Q: The target is UPF0235 protein FJR47_04130 from Sulfurimonas, with this sequence: MKARDLECIFYEWDRDVLVLNILGTPAAKRDVIGKVRGNQLKVSVKAQPEGGRATDYMVSFLAKEFGVSASNIEVVYGRESIHKQLRIKAPKKLPKVIEYK

The starting nanobody, numbered sequentially rather than by an antibody scheme, is: QVQLVESGGGSVQAGGSLRLSCAASGYTSSILRMGWFRQAPGKEREGVAALYTDNSRTYYADSVKGRFTVSLDNAKNTVYLQMNSLKPEDTALYYCAARGRRAPLLPGEEGYGYWGQGTQVTVSA

Predicted complex (target, then binder):
């Protein structure tokens, strides 16, 4: 089945919480929210891939981009992996690829 | 834990209608999304319709748009699938499924952790 409009596969809303699948790229030249790839949103950060440090850096970057404090972002899984799922509580700003619900 | 029980399946002639029900029980407050899937003989199971329990936003497979309607009765914790203008190609075993609020966000049926037993729908020419 083609699920194009059946579900958003890289994010969904749980009340005011944005659940977001991330494909991380550490050691990049820029901190940037990139394009959707499959069921993941690409996110590049300058931080080096040292255990969870790149993830902590990414959370801080995303906190600014979504207009929340870092404490409102939970890493559900993937702290030491490029494949991550985050829960972002009550984001005040959204990238264009994400529709508010 | 959540239990799902489908009902309402049966046999109808093409052009007819059926209404499927899926009653949820147990820890139903944990459910974020409910969906209907179907499996015809010799085919892979496919998504038919889904809705989010918080805002009732609905989604449909292209093959059923305009003919099927999914809805939620929160008071009864029951999801319905109204199937109109039925075709022989709609013949299948229909499953209700649910995805919890903290389940992995995966494509298709992979993220659904709770399933009913299925109810048969048979549409004769």
């Amino acid at each position: 089945m083609k699920a194009r409009d059946l579900e958003c596969i890289f994010y969904e809303w749980d009340r005011d919480v944005l659940v977001l699948n991330i494909l991380g790229t550490p050691a990049a030249k820029r901190d940037v929210i990139g394009k959707v790839r499959g069921n993941q949103l690409k996110v590049s950060v300058k931080a080096q891939p040292e255990g969870g440090r790149a993830t902590d850096y990414m959370v801080s970057f995303l906190a600014k981009e979504f207009g929340v404090s870092a404490s409102n972002i939970e890493v559900v899984y993937g702290r030491e992996s490029i494949h991550k799922q985050l829960r972002i509580k009550a984001p005040k700003k959204l990238p264009k690829v994400i529709e508010y619900k | 834990q959540v239990q799902l029980v489908e009902s309402g399946g049966g046999s109808v002639q093409a052009g007819g209608s059926l209404r499927l029900s899926c009653a949820a029980s147990g820890y139903t407050s944990s459910i974020l999304r409910m969906g209907w899937f179907r499996q015809a003989p010799g085919k892979e199971r496919e998504g038919v319709a889904a809705l989010y329990t918080d805002n009732s936003r609905t989604y449909y497979a292209d093959s059923v748009k305009g003919r099927f309607t999914v809805s939620l009765d929160n008071a009864k914790n029951t999801v319905y699938l109204q199937m109109n203008s039925l075709k022989p190609e709609d013949t299948a075993l229909y499953y209700c499924a649910a995805r919890g609020r903290r389940a992995p966000l995966l494509p298709g049926e992979e993220g659904y952790g709770y399933w009913g037993q299925g109810t048969q729908v048979t549409v004769s020419a």

A: All structures and effects on binding here are model predictions, and none has been measured.

Q: The first step mutates the binder with S29Q, R102H and L105Q. S29 grazes target R15, R102 forms a salt bridge with target E74 near R87, and L105 lies against target I9, Y11, E12 and N21. What happens?

A: Predicted affinity is far lower, and no reliable pose emerges. Polar glutamine may suit the leucine's site poorly, though the other mutations could contribute.

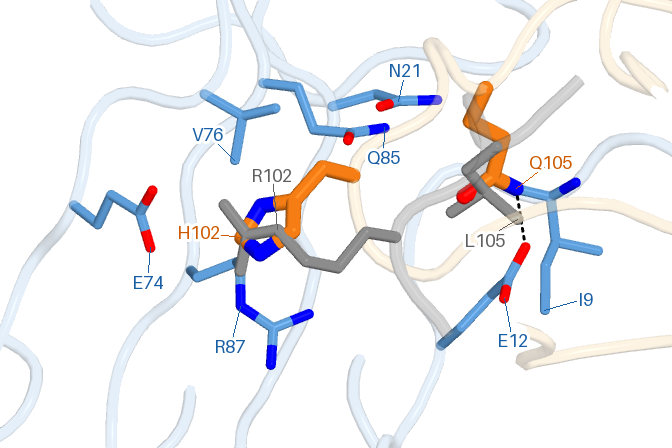
L105Q and R102H near target I9, E12, N21, E74 and R87, with old side chains gray, new ones orange and target residues blue. Throughout, dashed lines are the polar contacts of just the one model drawn; a bond that most other predictions lack is treated as absent in the text.

Q: What about R99K with R102Y? Binder R99 pairs with target E12, while R102 pairs with E74 but sits near the like charge of R87.

A: This is a predicted gain and becomes the parent sequence. K99 bridges to target E7 and E12. Y102 hydrogen-bonds to E74 and rests against it, V76 and R87, while binder A103 gains a backbone hydrogen bond to target Q85. Tyrosine plausibly serves this mixed-charge patch without repelling R87, although K99 may share the credit.

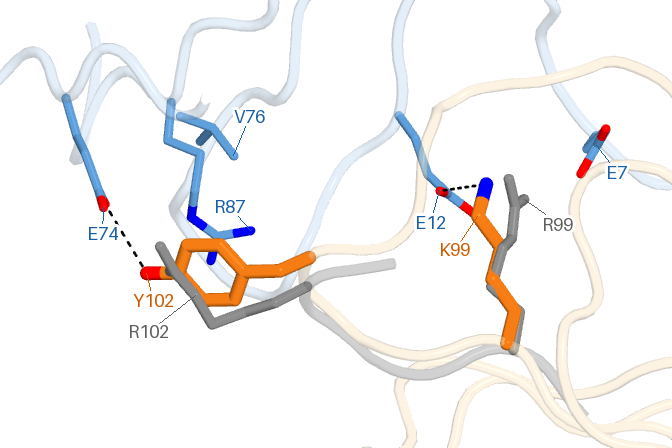
R102Y and R99K with target E7, E12, E74, V76 and R87.

Q: Next come R33K, R57W and P107H. Binder R33 bridges to target E7 and E12 and hydrogen-bonds to the L6 backbone. R57 brushes target K101, and P107 brushes E7.

A: The variant scores far below the parent sequence. K33 keeps only the E12 bridge, W57 finds no lasting partner, and H107 meets target I9. Lysine probably cannot reproduce arginine's spread of hydrogen bonds.

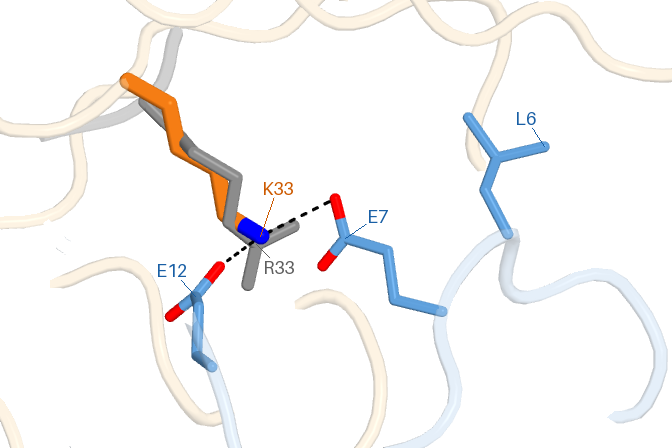
R33K with target L6, E7 and E12.

Q: How do Y52H, D54Q and L106D fare? Binder Y52 leans on and hydrogen-bonds to target E12, D54 lies against target R15, and L106 skims E7 and N39.

A: They bring a large predicted loss, with no dependable pose. Histidine may fall short of E12, and an aspartate near target E7 could be repelled.

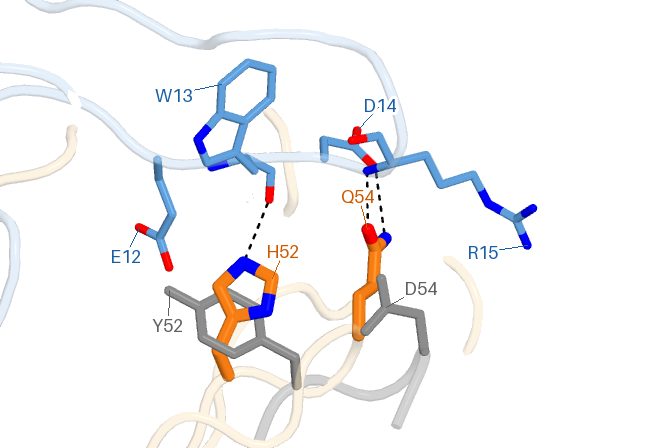
D54Q and Y52H with target E12, W13, D14 and R15.

Q: And R33H, R57Y and Y59F? Binder R33 engages target L6, E7 and E12, R57 grazes K101, and Y59 rests on L6.

A: That combination ranks far worse. H33 makes just a hydrogen bond to E12, while Y57 and F59 only brush K101 and L6. Binder D54 gains a bridge to target R15 but nears the like charge of D14. Losing R33's reach is again a likely cost.

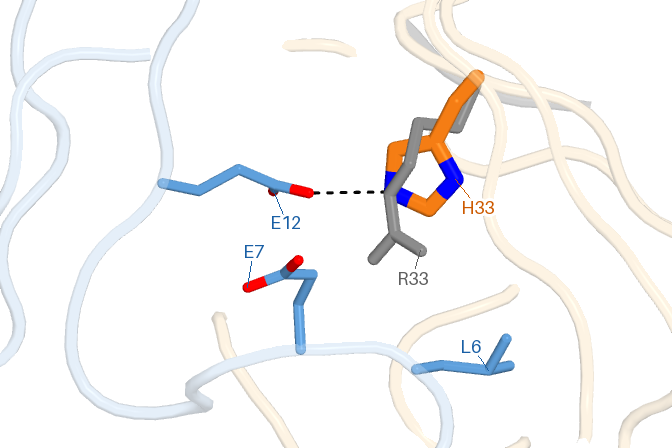
R33H with target L6, E7 and E12.

Q: Suppose T58S accompanies Y102R. Binder T58 has no stable contact, and Y102 covers target E74, V76 and R87.

A: Predicted affinity is lower. S58 also stays clear of the target. R102 recovers the E74 salt bridge but loses V76 and faces positive R87, and binder A103 loses its bond to Q85. This suggests that tyrosine contributed to the earlier gain.

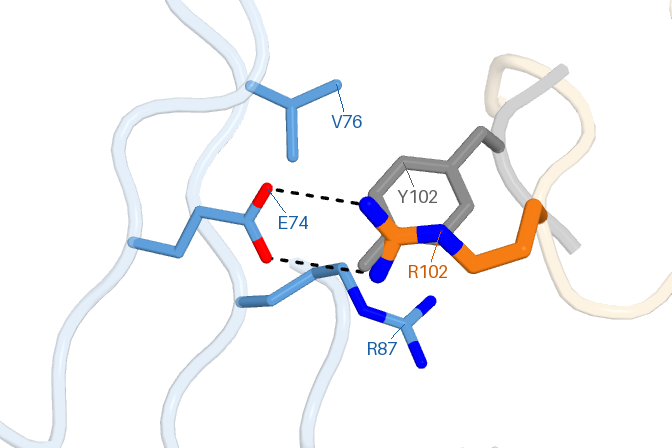
Y102R with target E74, V76 and R87.

Q: What follows from L32R, A103G and E109D? Binder L32 sits against target E12 and D14, A103's backbone bonds to Q85, and E109 skims A3.

A: A large predicted loss follows, and the binder cannot be placed reliably. Arginine looks complementary to those acids but may not fit, and glycine could loosen CDR3. Neither cause is isolated.

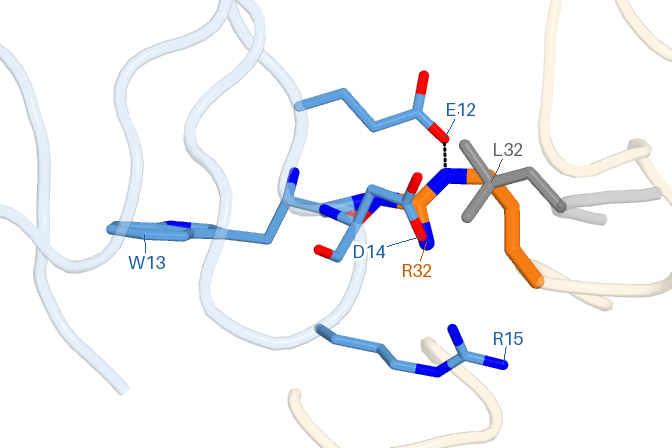
L32R with target E12, W13, D14 and R15.

Q: Now take Y59W, Y102F and L106G. Binder Y59 contacts target L6, Y102 hydrogen-bonds to E74, and L106 lightly touches E7 and N39.

A: These score far below the parent sequence and leave the pose uncertain. Phenylalanine lacks the hydroxyl that bonds to E74, but tryptophan's bulk or glycine's flexibility could matter as much.

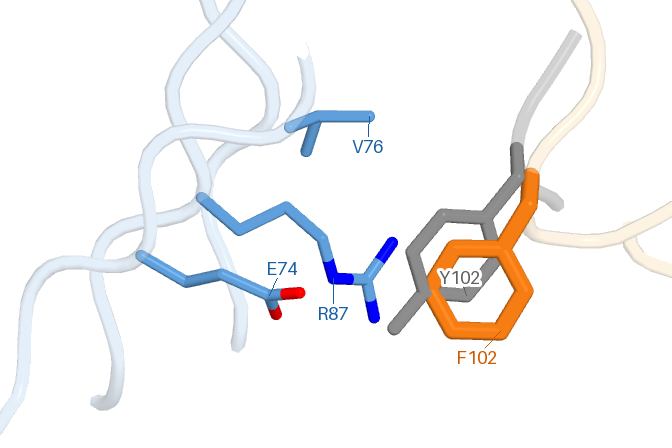
Y102F with target E74, V76 and R87.

Q: What do A103T, P107R and G108N do? The backbones of binder A103 and G108 bond to target Q85 and E7 respectively, and P107 grazes E7.

A: Predicted affinity is much lower. T103 keeps its bond, R107 only skims target E7, C8 and I9, and N108 contacts R4 in place of the E7 bond. Binder Y102 also stops packing against E74. Replacing proline and glycine may reshape the loop.

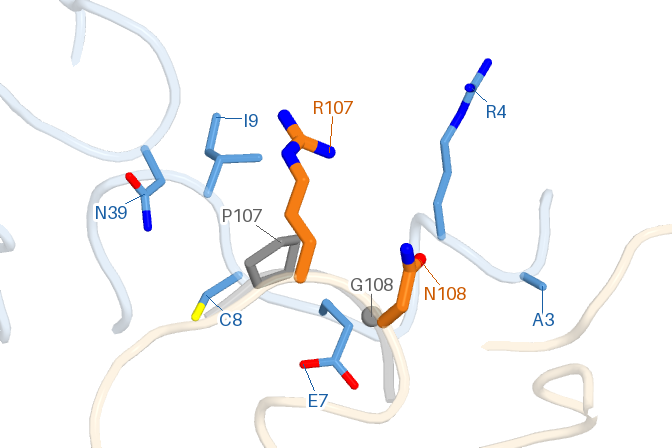
P107R and G108N with target A3, R4, E7, C8, I9 and N39.

Q: How about L32N and L105S? Binder L32 lies on target E12 and D14. L105 nestles among target F10, Y11, E12, V19 and N21, with backbone bonds to N21 and N39.

A: The pair ranks far worse, without a trustworthy pose. Both mutations swap a leucine for a smaller polar residue, probably giving up buried surface.

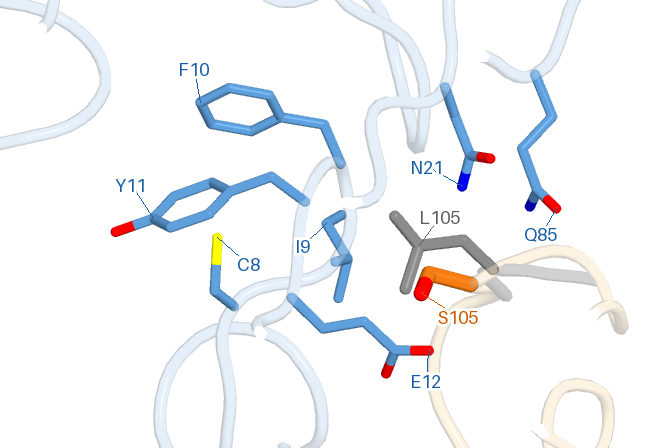
L105S with target I9, F10, Y11, E12 and N21.

Q: The next step is S56G, R57Q and E110K. Binder R57 brushes target K101, while S56 and E110 make no lasting contact.

A: Predicted affinity is higher, so all three enter the parent sequence. None of the new residues holds a stable contact, and binder D54 moves near the like charge of target D14, so the contacts do not explain the gain. Removing a positive charge near K101 might help.

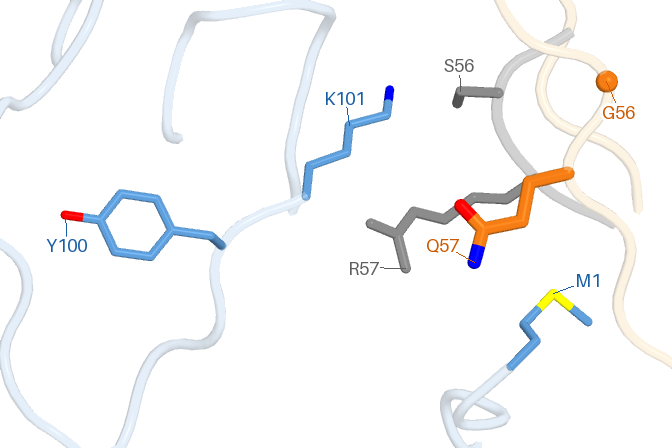
R57Q and S56G with target M1, Y100 and K101.

Q: What of L32Y, T58L and G108I? Binder L32 packs against target E12 and D14, while T58 and G108 now graze M1 and L6.

A: The predicted loss is large, and no pose is dependable. Every replacement is bulkier, so crowding is a possible cause.

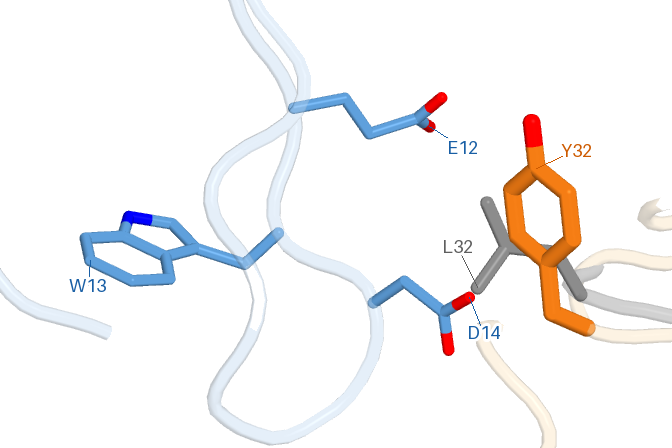
L32Y, laid onto the parent sequence's pose, with target E12, W13 and D14.

Q: Consider Y52F, Y59E and Y102L. Binder Y52 hydrogen-bonds to target E12, Y59 brushes L6, and Y102 now hydrogen-bonds to both E74 and R87.

A: This variant scores far below the parent sequence, with its placement unresolved. Neither phenylalanine nor leucine can make those side-chain hydrogen bonds, a likely cost, though E59 may also hurt.

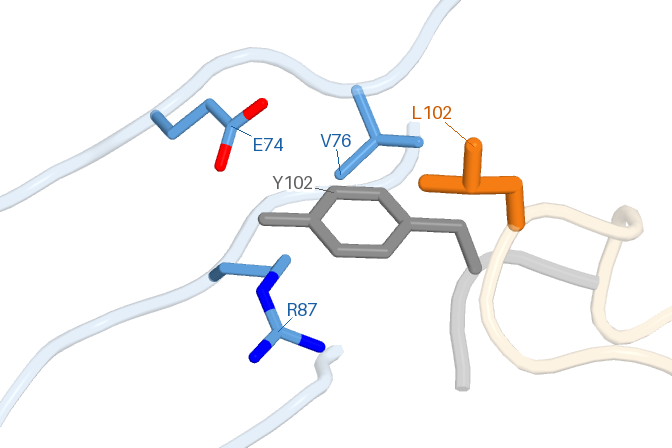
Y102L with target E74, V76 and R87.

Q: What if L32N is paired with Y102R? Binder L32 rests on target E12 and D14, and Y102 on E74, V76 and R87.

A: It ranks worse, and the pose shifts. N32 hydrogen-bonds to E12, and R102 bridges to E74 beside positive R87. The backbone bonds from binder A103 to Q85 and L105 to N39 disappear. Since N32 permits a pose here, L105S is the likelier cause of the earlier large loss.

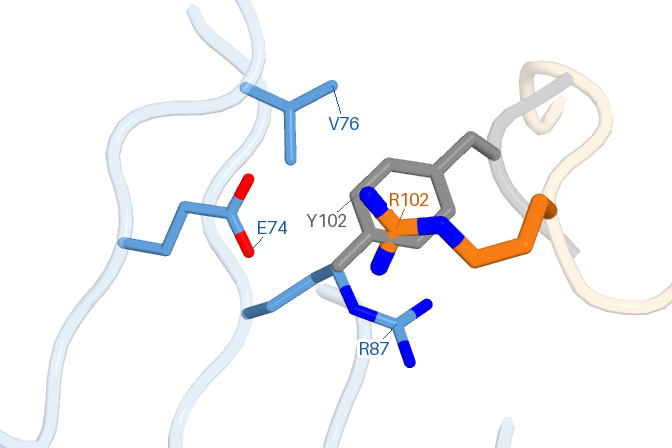
Y102R with target E74, V76 and R87.

Q: And K99Y, L105Y and P107I? Binder K99 bridges to target E12, L105 sits among I9, F10, Y11, E12, V19 and N21, and P107 has no stable contact.

A: Predicted affinity is far lower, with no credible pose. The K99 charge is gone, and tyrosine may overfill a site that smaller polar residues also seem to suit poorly.

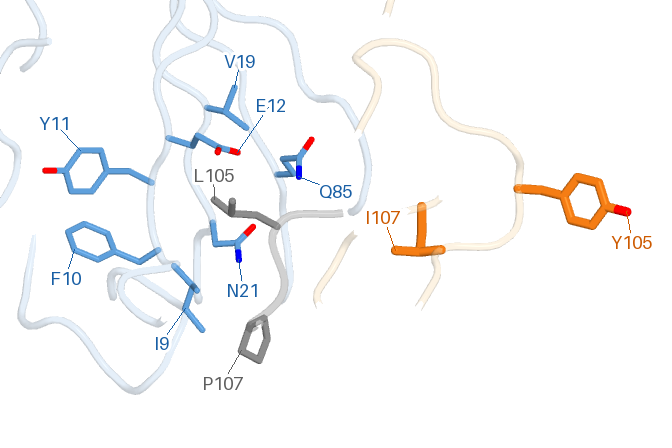
L105Y and P107I, laid onto the parent sequence's pose, with target I9, F10, Y11, E12, V19 and N21.

Q: How do A50L, N55E and Y112F compare? Binder A50 grazes target L6, N55 grazes K101, and Y112 has no lasting partner.

A: They score above the parent sequence and are carried forward. L50 packs against L6, E55 forms a salt bridge with K101, and F112 remains uninvolved. Binder Y59 settles onto target D5 and L6, while R33 loses its E12 bridge and L105 its I9 contact. Fuller packing and the new charge pair probably outweigh those losses.

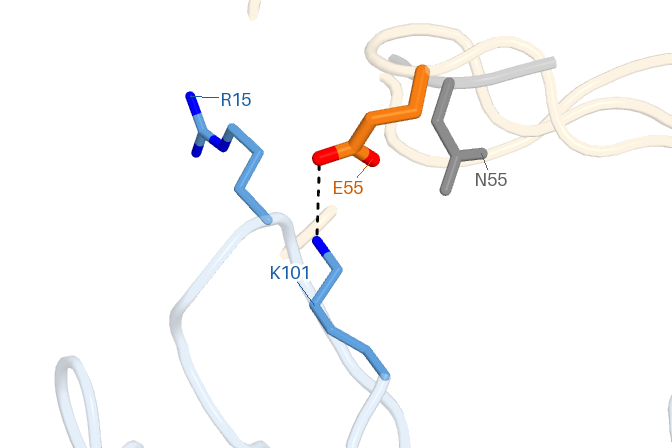
N55E with target R15 and K101.

Q: Which design is best overall?

A: That one, carrying A50L, N55E, S56G, R57Q, R99K, R102Y, E110K and Y112F. It ranks far better than the start, and its interface is predicted with confidence: QVQLVESGGGSVQAGGSLRLSCAASGYTSSILRMGWFRQAPGKEREGVALLYTDEGQTYYADSVKGRFTVSLDNAKNTVYLQMNSLKPEDTALYYCAAKGRYAPLLPGEKGFGYWGQGTQVTVSA

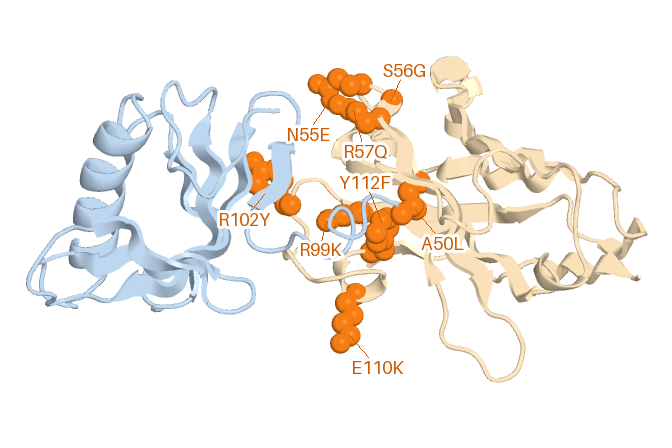
The whole final complex, with the target pale blue, the binder pale orange and side chains that differ from the start as orange spheres.

Q: What does this target want from a binder?

A: The predictions favor surrounding target E12 with leucine at binder position 32, tyrosine at 52 and a positive side chain at 99. Binder R101 pairs with target D14, and R33 with the acidic N-terminal region, finally at D5. Acidic D54 and E55 meet target R15 and K101, while L50 and Y59 cover L6.

In CDR3, they favor tyrosine at 102 against target E74, V76 and R87, and leucine at 105 against Y11, V19 and their neighbors. The backbone bonds of binder A103, L105 and G108 also appear worth preserving.

They disfavor arginine at 102, polar or aromatic replacements at 105, and giving up L32, R33, Y52 or G108. Because every step combines mutations, these preferences for single positions remain inferences.